Biochemist: The target is arsenate reductase from Vibrionaceae, and the binder is a 64-residue minibinder.

Target sequence: MKILFICRHNSCRSILAEAIAKRFLPDRFEVRSAGSEPLGELHPYISNYIEAMGLFPCDFRSKSWEELTDYHPDIVISVCDQQHGEACPNWLADGIRVNWDINNPLEDSVSQQEFDELCHKASASLKQRIDKLSGYYFENMERDEIIRALENLHDR

Starting binder: GLSPEERLELLEEQFRSFLTARKRLIEDFYADAGGPTEEEQRRADEAAERYLREIEEARRAAQQ

Here is the predicted structure of the unmutated complex.
């Protein structure tokens, strides 16, 4: 099962999602991330967080989804905060598309303390969803069942 | 760029942020997983040691 996490810049939330999913999902899952308008580098605060996880920041790269020509995801998850009006990237290729409402830890005027709190909130929310996702065998499910399962991972 | 004093302040803030992140990861991510792996702990410990060395070097530079 191939998963692609997307956001606009691929420098924060989709990188967090990729890192957490690669660490906590079983090997039957393949995980990548990309952006619609990538910055080309990780935000320094996210690099520090990846180091705190005991991972290597150099294993994660901000990149355009256009670079993933040979990666055909079964599931595409946008990680943006639609409930607070954030515009999510629109994936136009094949695959099941869902959105996870994840707060943006890199708002324009955040202090380091605000970043730490918002990043913790985002990461905990992603981890909760990823832990529940790990229990599914999607190859035995219909498309609509997969969509409903993925949309019901939060807050439960 | 940064003065030696400004570099020291930046490094100290980054280290506090790193330690805060590490504590929260242990509390929220690793509690159900039996803790970080030995490799994850070693890498995080090495990062912490790097921060401490850089802070000490920045303190010496700020005293010159």
């Amino acid at each position: 099962m191939k998963i692609l996490f997307i956001c606009r810049h691929n420098s924060c939330r989709s990188i967090l999602a990729e890192a957490i999913a690669k660490r906590f999902l079983p090997d039957r899952f393949e995980v990548r991330s990309a952006g619609s308008e990538p910055l080309g580098e990780l935000h320094p605060y996210i690099s520090n967080y990846i180091e705190a996880m005991g991972l290597f920041p150099c294993d994660f790269r901000s990149k355009s989804w256009e670079e993933l020509t040979d990666y055909h995801p079964d599931i595409v998850i946008s990680v943006c905060d639609q409930q607070h009006g954030e515009a999510c990237p629109n994936w136009l290729a094949d695959g099941i598309r869902v959105n996870w409402d994840i707060n943006n830890p890199l708002e324009d005027s955040v202090s380091q303390q605000e970043f730490d709190e918002l990043c913790h909130k985002a990461s905990a929310s992603l981890k909760q969803r990823i832990d529940k996702l790990s229990g599914y065998y999607f190859e035995n499910m219909e498309r609509d069942e997969i969509i409903r399962a993925l949309e019901n991972l939060h807050d439960r | 760029g940064l003065s030696p004093e400004e570099r020291l302040e930046l490094l100290e803030e980054q280290f506090r942020s790193f330690l805060t992140a590490r504590k929260r990861l242990i509390e929220d991510f690793y509690a159900d997983a039996g803790g970080p792996t030995e490799e994850e702990q070693r890498r995080a410990d090495e990062a912490a040691e790097r921060y401490l060395r850089e802070i000490e070097e920045a303190r010496r530079a700020a005293q010159q």

Where do they meet?

Structural biologist: The binder's two helices lie against several target helices and a loop, Gly54 to Phe56. Every structure and binding outcome we discuss is computed, not measured. Each variant is compared with the baseline, the best design so far.

Biochemist: Binder Phe29, in helix 1, rests against target Ile20, Phe24, Ser123, Ala124 and Lys127. Does binding survive Phe29Val intact?

Structural biologist: Yes, predicted binding is comparable. Valine touches only target Phe24 and Lys127, adding a backbone hydrogen bond to the latter, so a smaller hydrophobic group may suffice. Without a gain, a substitution is not kept.

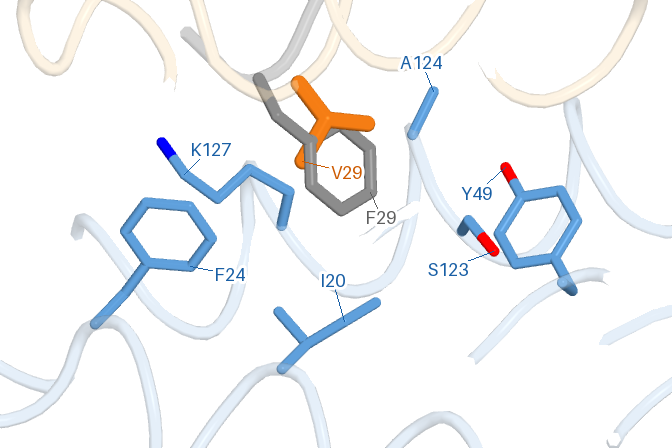
Phe29Val near target Ile20, Phe24 and Lys127, with the old side chain gray, the new orange and target residues blue. Throughout, dashed lines are the polar contacts of just the one model drawn; some don't hold up in repeat predictions, and the text doesn't count them.

Biochemist: Binder Tyr30, next door, contacts target Phe24 and hydrogen-bonds to the Met53 backbone. Does Tyr30Lys bind more poorly, as my colleague thinks?

Structural biologist: Yes, the prediction agrees. Lysine finds no lasting contact, probably because a flexible, charged chain cannot replace a ring on this hydrophobic patch.

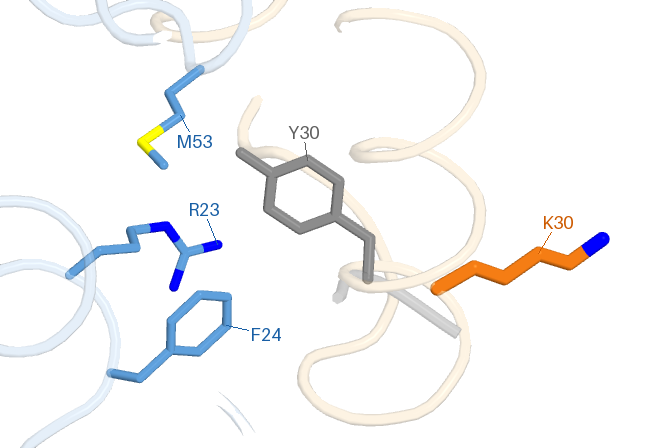
Tyr30Lys beside target Arg23, Phe24 and Met53.

Biochemist: Binder Ala47, in helix 2, touches target Glu51. Would Ala47Val raise or lower binding?

Structural biologist: It is predicted to raise it, and joins the baseline. Valine still meets Glu51, perhaps covering it more fully, and binder Gln14 gains a backbone hydrogen bond to target Asn48.

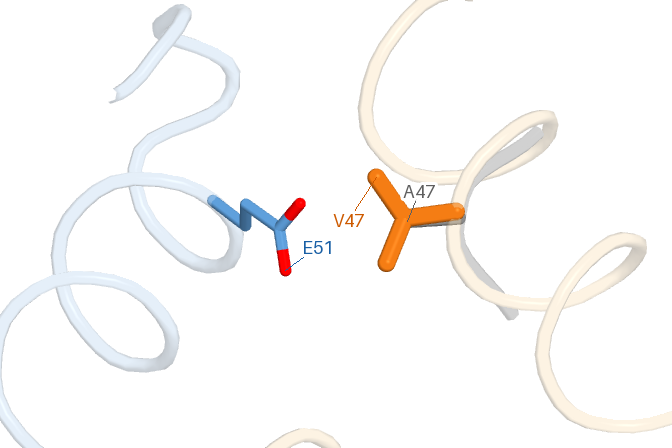
Ala47Val beside target Glu51.

Biochemist: What's the likely effect of Val47His at that same contact?

Structural biologist: No real change is predicted, so valine stays. Histidine keeps target Glu51, reaches Phe56 and hydrogen-bonds to the Leu55 backbone. Losses elsewhere, including binder Gln14's bond, may offset those additions.

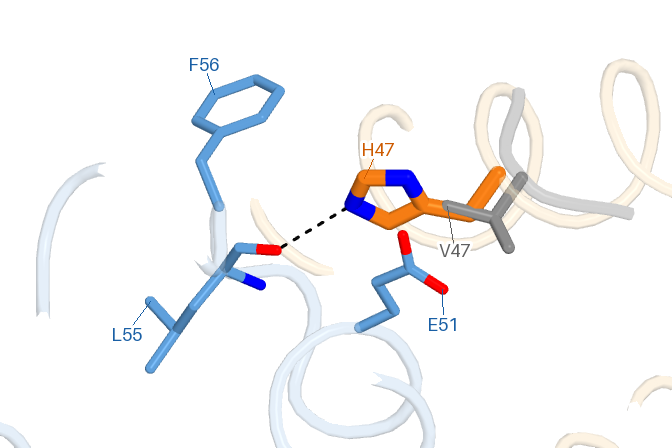
Val47His with target Glu51, Leu55 and Phe56.

Biochemist: Binder Glu40, in helix 2, forms a salt bridge with target Arg23 and touches Gly54. Does binding survive Glu40Lys?

Structural biologist: No, predicted binding weakens greatly. Lysine lies against target Arg23, Gly54 and Leu55, but the bridge is gone, and repulsion probably replaces attraction.

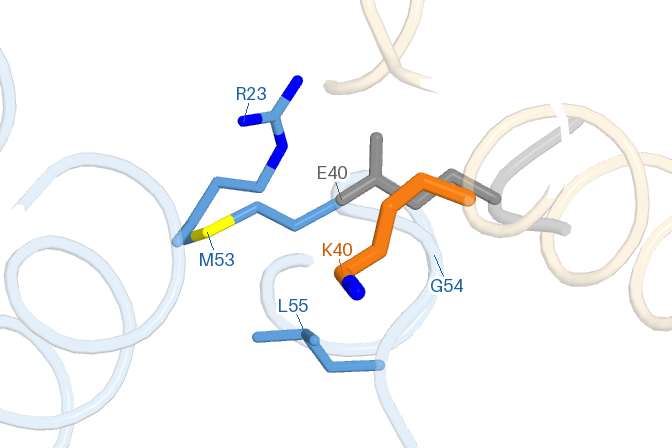
Glu40Lys with target Arg23, Gly54 and Leu55.

Biochemist: Binder Phe29 now touches target His120 as well as its original partners. Is my colleague right that Phe29Glu binds more poorly?

Structural biologist: Yes, in the prediction. Glutamate hydrogen-bonds to target Tyr49 and Ser123 but leaves Ile20, His120 and Ala124. Since valine is tolerated, burying a charge is a likelier cause than losing the ring.

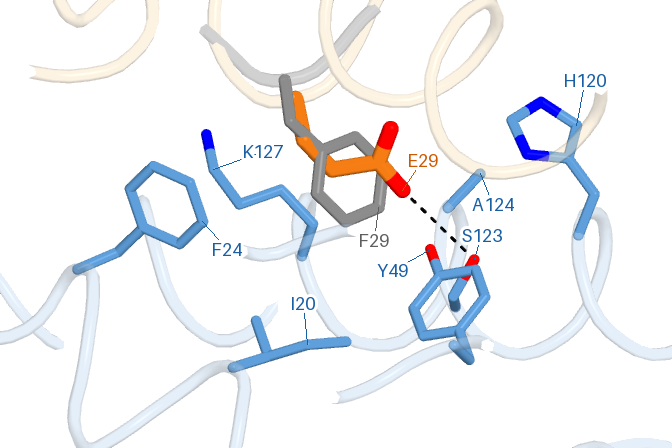
Phe29Glu among target Phe24, Tyr49, Ser123 and Lys127.

Biochemist: In helix 1, binder Ala21 touches target Tyr49, while binder Arg24 meets target His120 and hydrogen-bonds to the Asp116 backbone. Would Ala21Ser with Arg24Glu raise or lower binding?

Structural biologist: Neither; computed binding is similar. Serine retains Tyr49, while glutamate only grazes His120. Binder Arg43 gains a salt bridge with target Glu51, which may compensate, though the substitutions cannot be judged separately.

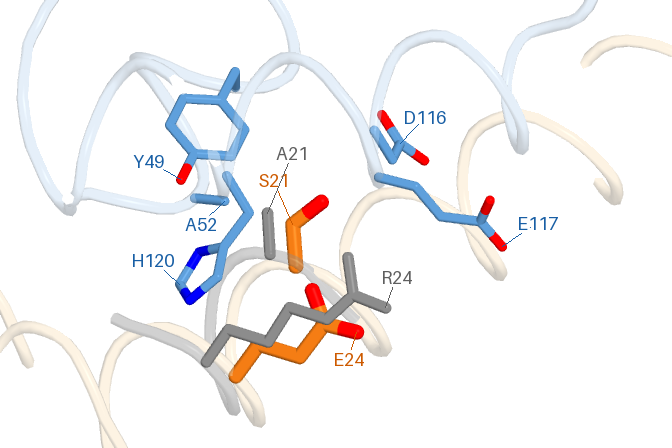
Ala21Ser and Arg24Glu near target Tyr49, Asp116 and His120.

Biochemist: Binder Leu25, in helix 1, nestles among target Tyr49, Ala52 and Met53. What's the likely effect of Leu25Met?

Structural biologist: Little change in predicted binding. Methionine keeps those partners, presumably because it is similarly sized and also hydrophobic.

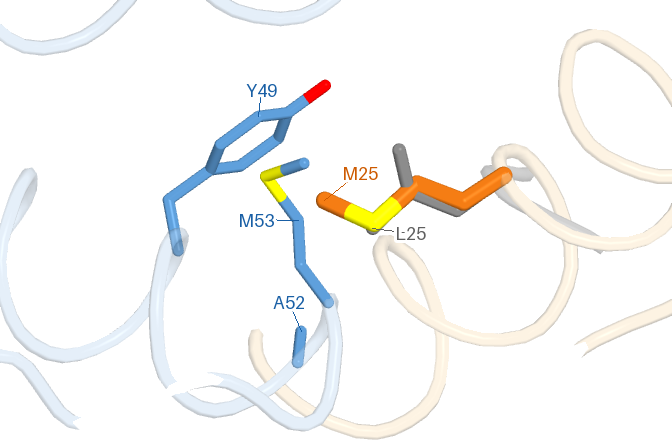
Leu25Met against target Tyr49, Ala52 and Met53.

Biochemist: Gly35, in the binder's loop, just brushes target Arg23. Does binding survive Gly35Asp intact?

Structural biologist: No, it is predicted to weaken. Aspartate also just brushes Arg23, so its own contacts explain little. The loop may need glycine's flexibility, and binder Tyr30 does lose its contact with that arginine.

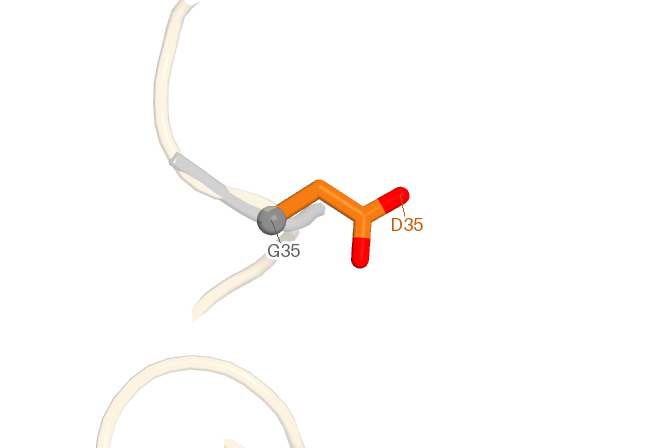
Gly35Asp, with no target residue near enough to draw.

Biochemist: Returning to binder Glu40 and its bridge with target Arg23, my colleague expects Glu40Leu to bind more poorly. Do you?

Structural biologist: Yes, predicted binding is far weaker. Leucine still lies against target Arg23 and Gly54, suggesting that packing cannot replace the charge pair.

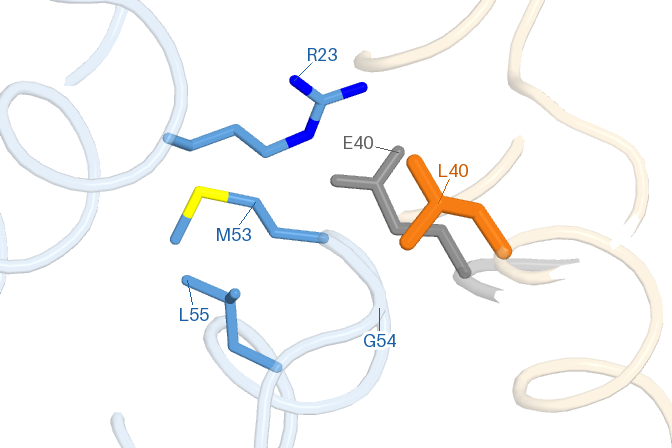
Glu40Leu beside target Arg23 and Gly54.

Biochemist: Would Arg24Phe, replacing the binder arginine at target Asp116 and His120, raise or lower binding?

Structural biologist: Neither, by the prediction. Phenylalanine stays against His120 without the hydrogen bond to Asp116, which again appears dispensable.

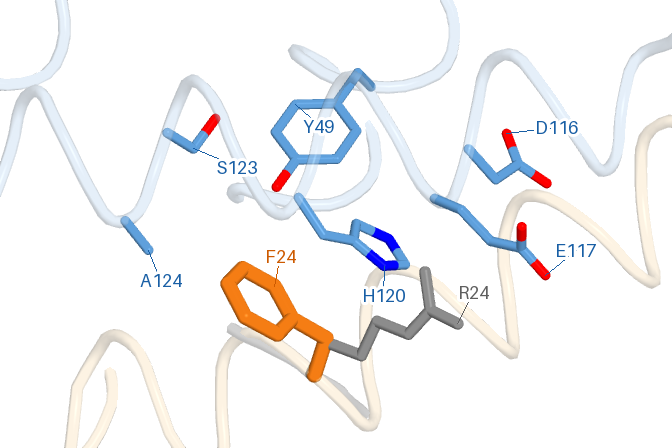
Arg24Phe near target Asp116, Glu117 and His120.

Biochemist: Binder Glu13, in helix 1, leans on target Gln112. What's the likely effect of Glu13Leu?

Structural biologist: No real change in modelled binding. Leucine makes the same contact, so the charge seems unimportant.

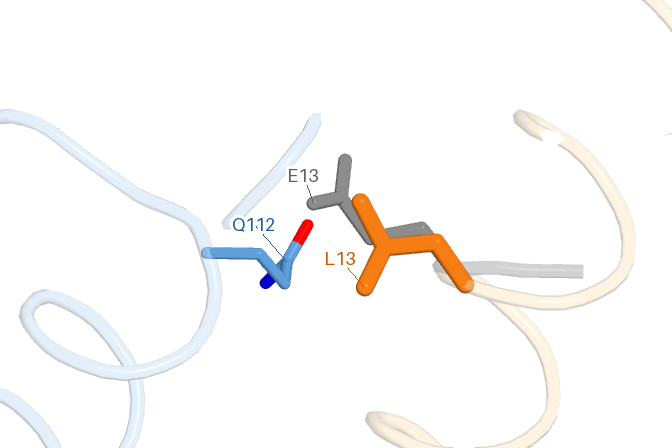
Glu13Leu beside target Gln112.

Biochemist: Binder Tyr30 currently touches target Arg23 and Phe24 and hydrogen-bonds to the Met53 backbone. Does binding survive Tyr30Phe?

Structural biologist: Yes, and it is predicted to improve, making this variant the baseline. Phenylalanine gives up the hydrogen bond and lies against Arg23, Phe24 and Met53. Taken with the lysine variant, this suggests the patch prefers a nonpolar ring.

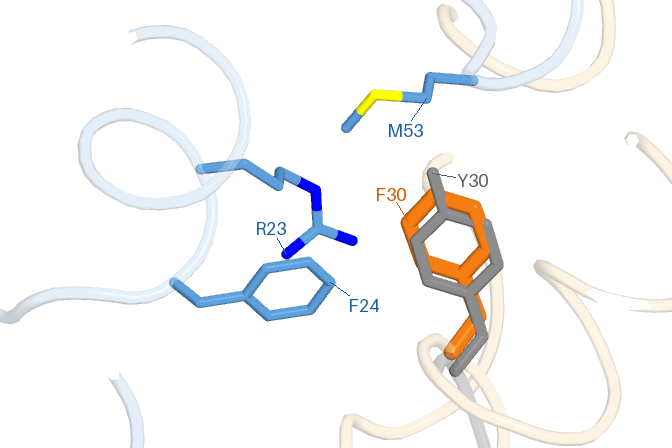
Tyr30Phe with target Arg23, Phe24 and Met53.

Biochemist: Binder Gln14, in helix 1, skims target Asn48 and Gln112, while binder Glu39, in helix 2, has no stable contact. Does Gln14Arg with Glu39Gln bind more poorly, as my colleague suspects?

Structural biologist: No, it is predicted to bind more strongly, and both enter the baseline. Arg14 makes a backbone hydrogen bond to target Asn48, and Gln39 grazes target Phe56. A more positive binder may suit the site's acidic residues, but neither substitution can be credited alone.

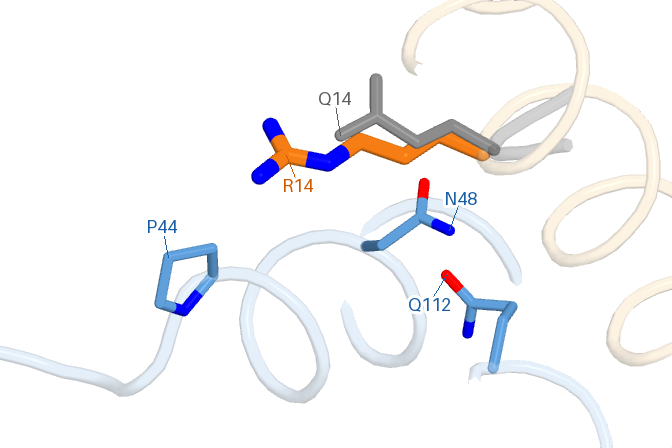
Gln14Arg near target Pro44, Asn48 and Gln112.

Biochemist: Thr37, in the binder's loop, hardly reaches target Arg23. Would Thr37Trp raise or lower binding?

Structural biologist: Lower it sharply, the prediction says. Tryptophan presses on target Arg23 and Phe24, while binder Phe30 loses target Met53, binder Ala33 loses target Phe24, and binder Arg43 loses its bridge to target Glu51. The bulky ring probably displaces better contacts.

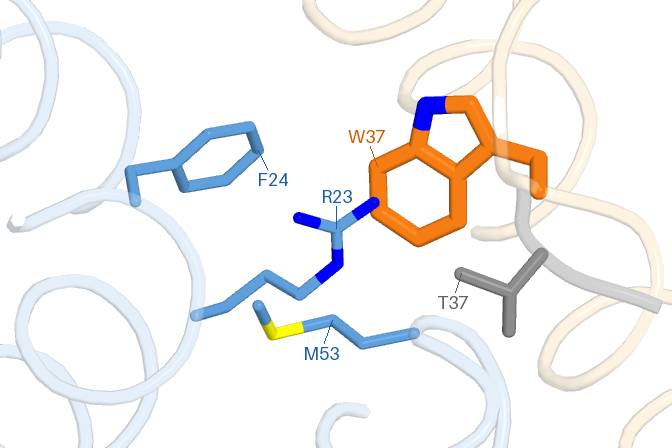
Thr37Trp with target Arg23, Phe24 and Met53.

Biochemist: Binder loop residues Gly35 and Pro36 both skim target Arg23. What's the likely effect of Gly35Arg with Pro36Lys?

Structural biologist: A loss in predicted binding. Arg35 finds no steady partner, though Lys36 touches Arg23 and hydrogen-bonds to its backbone. Binder helix 1 loses contacts with target Asn48 and Gln112, so replacing glycine and proline may reshape the loop and shift the binder.

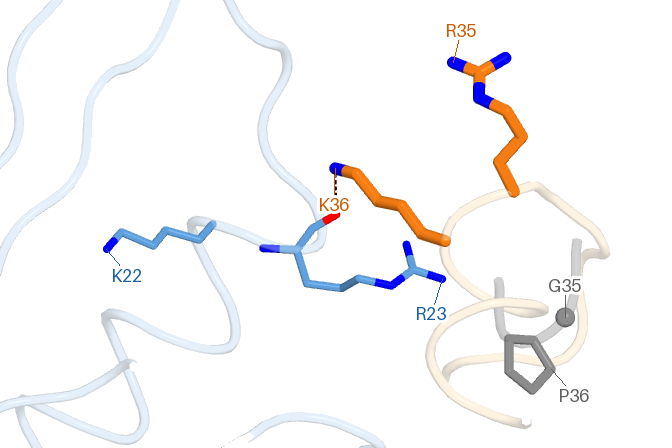
Gly35Arg and Pro36Lys near target Lys22 and Arg23, with the old binder overlaid on the new pose.

Biochemist: Binder Asp28, in helix 1, hydrogen-bonds to target His120. Does binding survive Asp28Asn intact?

Structural biologist: No, computed binding weakens. Asparagine touches His120 without that bond, plausibly because a neutral amide is a poorer acceptor than a carboxylate.

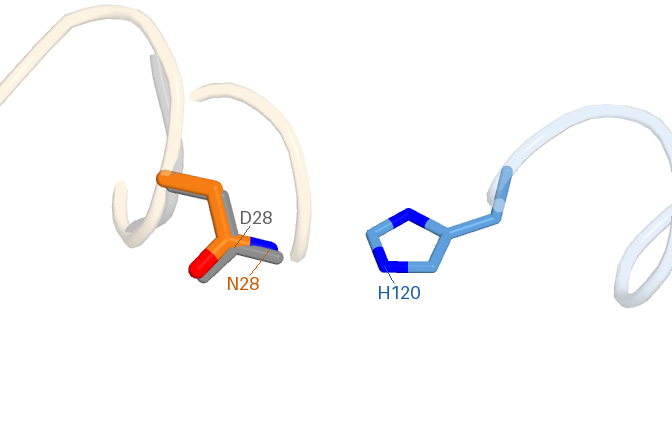
Asp28Asn beside target His120.

Biochemist: Glu13Gly removes a binder side chain resting on target Gln112. My colleague expects poorer binding. Your opinion?

Structural biologist: Predicted binding is comparable. Glycine scarcely reaches Gln112, suggesting this contact contributes little.

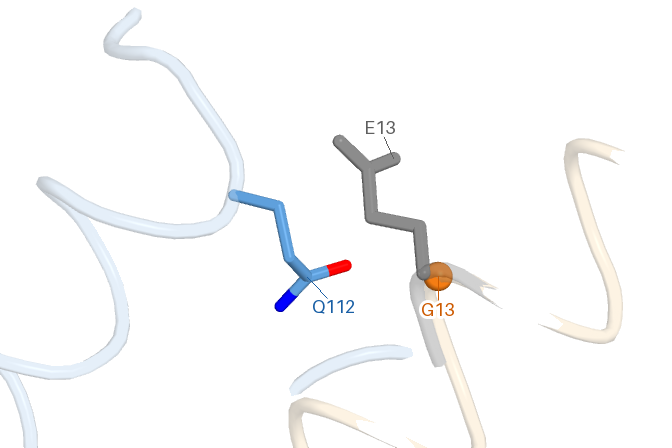
Glu13Gly beside target Gln112.

Biochemist: Would Glu40Gln, at the binder's salt bridge with target Arg23, raise or lower binding?

Structural biologist: It is expected to lower it. Glutamine hydrogen-bonds to Arg23 and touches target Gly54, but lacks the charge. That bond may explain why the loss is milder than with leucine or lysine.

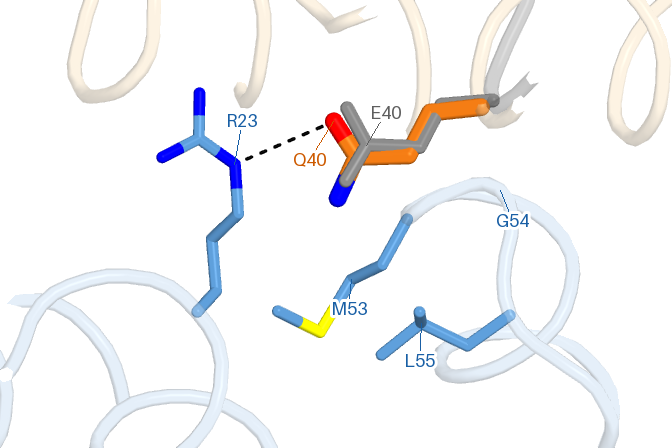
Glu40Gln beside target Arg23 and Gly54.

Biochemist: Which design ranks best overall?

Structural biologist: The one carrying Gln14Arg, Tyr30Phe, Glu39Gln and Ala47Val. Its predicted binding is far better than the starting binder's, and its interface is modelled with confidence.

Its sequence: GLSPEERLELLEERFRSFLTARKRLIEDFFADAGGPTEQEQRRADEVAERYLREIEEARRAAQQ

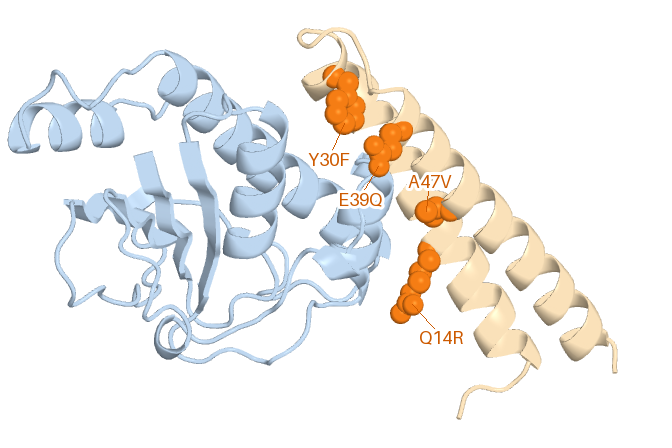
The whole final complex, with the target pale blue, the binder pale orange and side chains that differ from the start as orange spheres.

Biochemist: So what does this target want from a binder?

Structural biologist: The predictions favor a hydrophobic center with specific acidic partners around it. On the binder, that means phenylalanine at 30 against target Phe24 and Met53, nonpolar residues at 25 and 29, and valine over alanine at 47, where histidine does about as well. Binder position 40 needs glutamate for target Arg23, and 28 prefers aspartate for target His120. Binder Arg14 and Gln39 are favored as a pair, while positions 13 and 24 are tolerant.

The predictions disfavor removing the binder's negative charge at 28 or 40, putting glutamate at 29 or lysine at 30, and introducing bulky or charged residues into the loop at 35 to 37, even when they add contacts.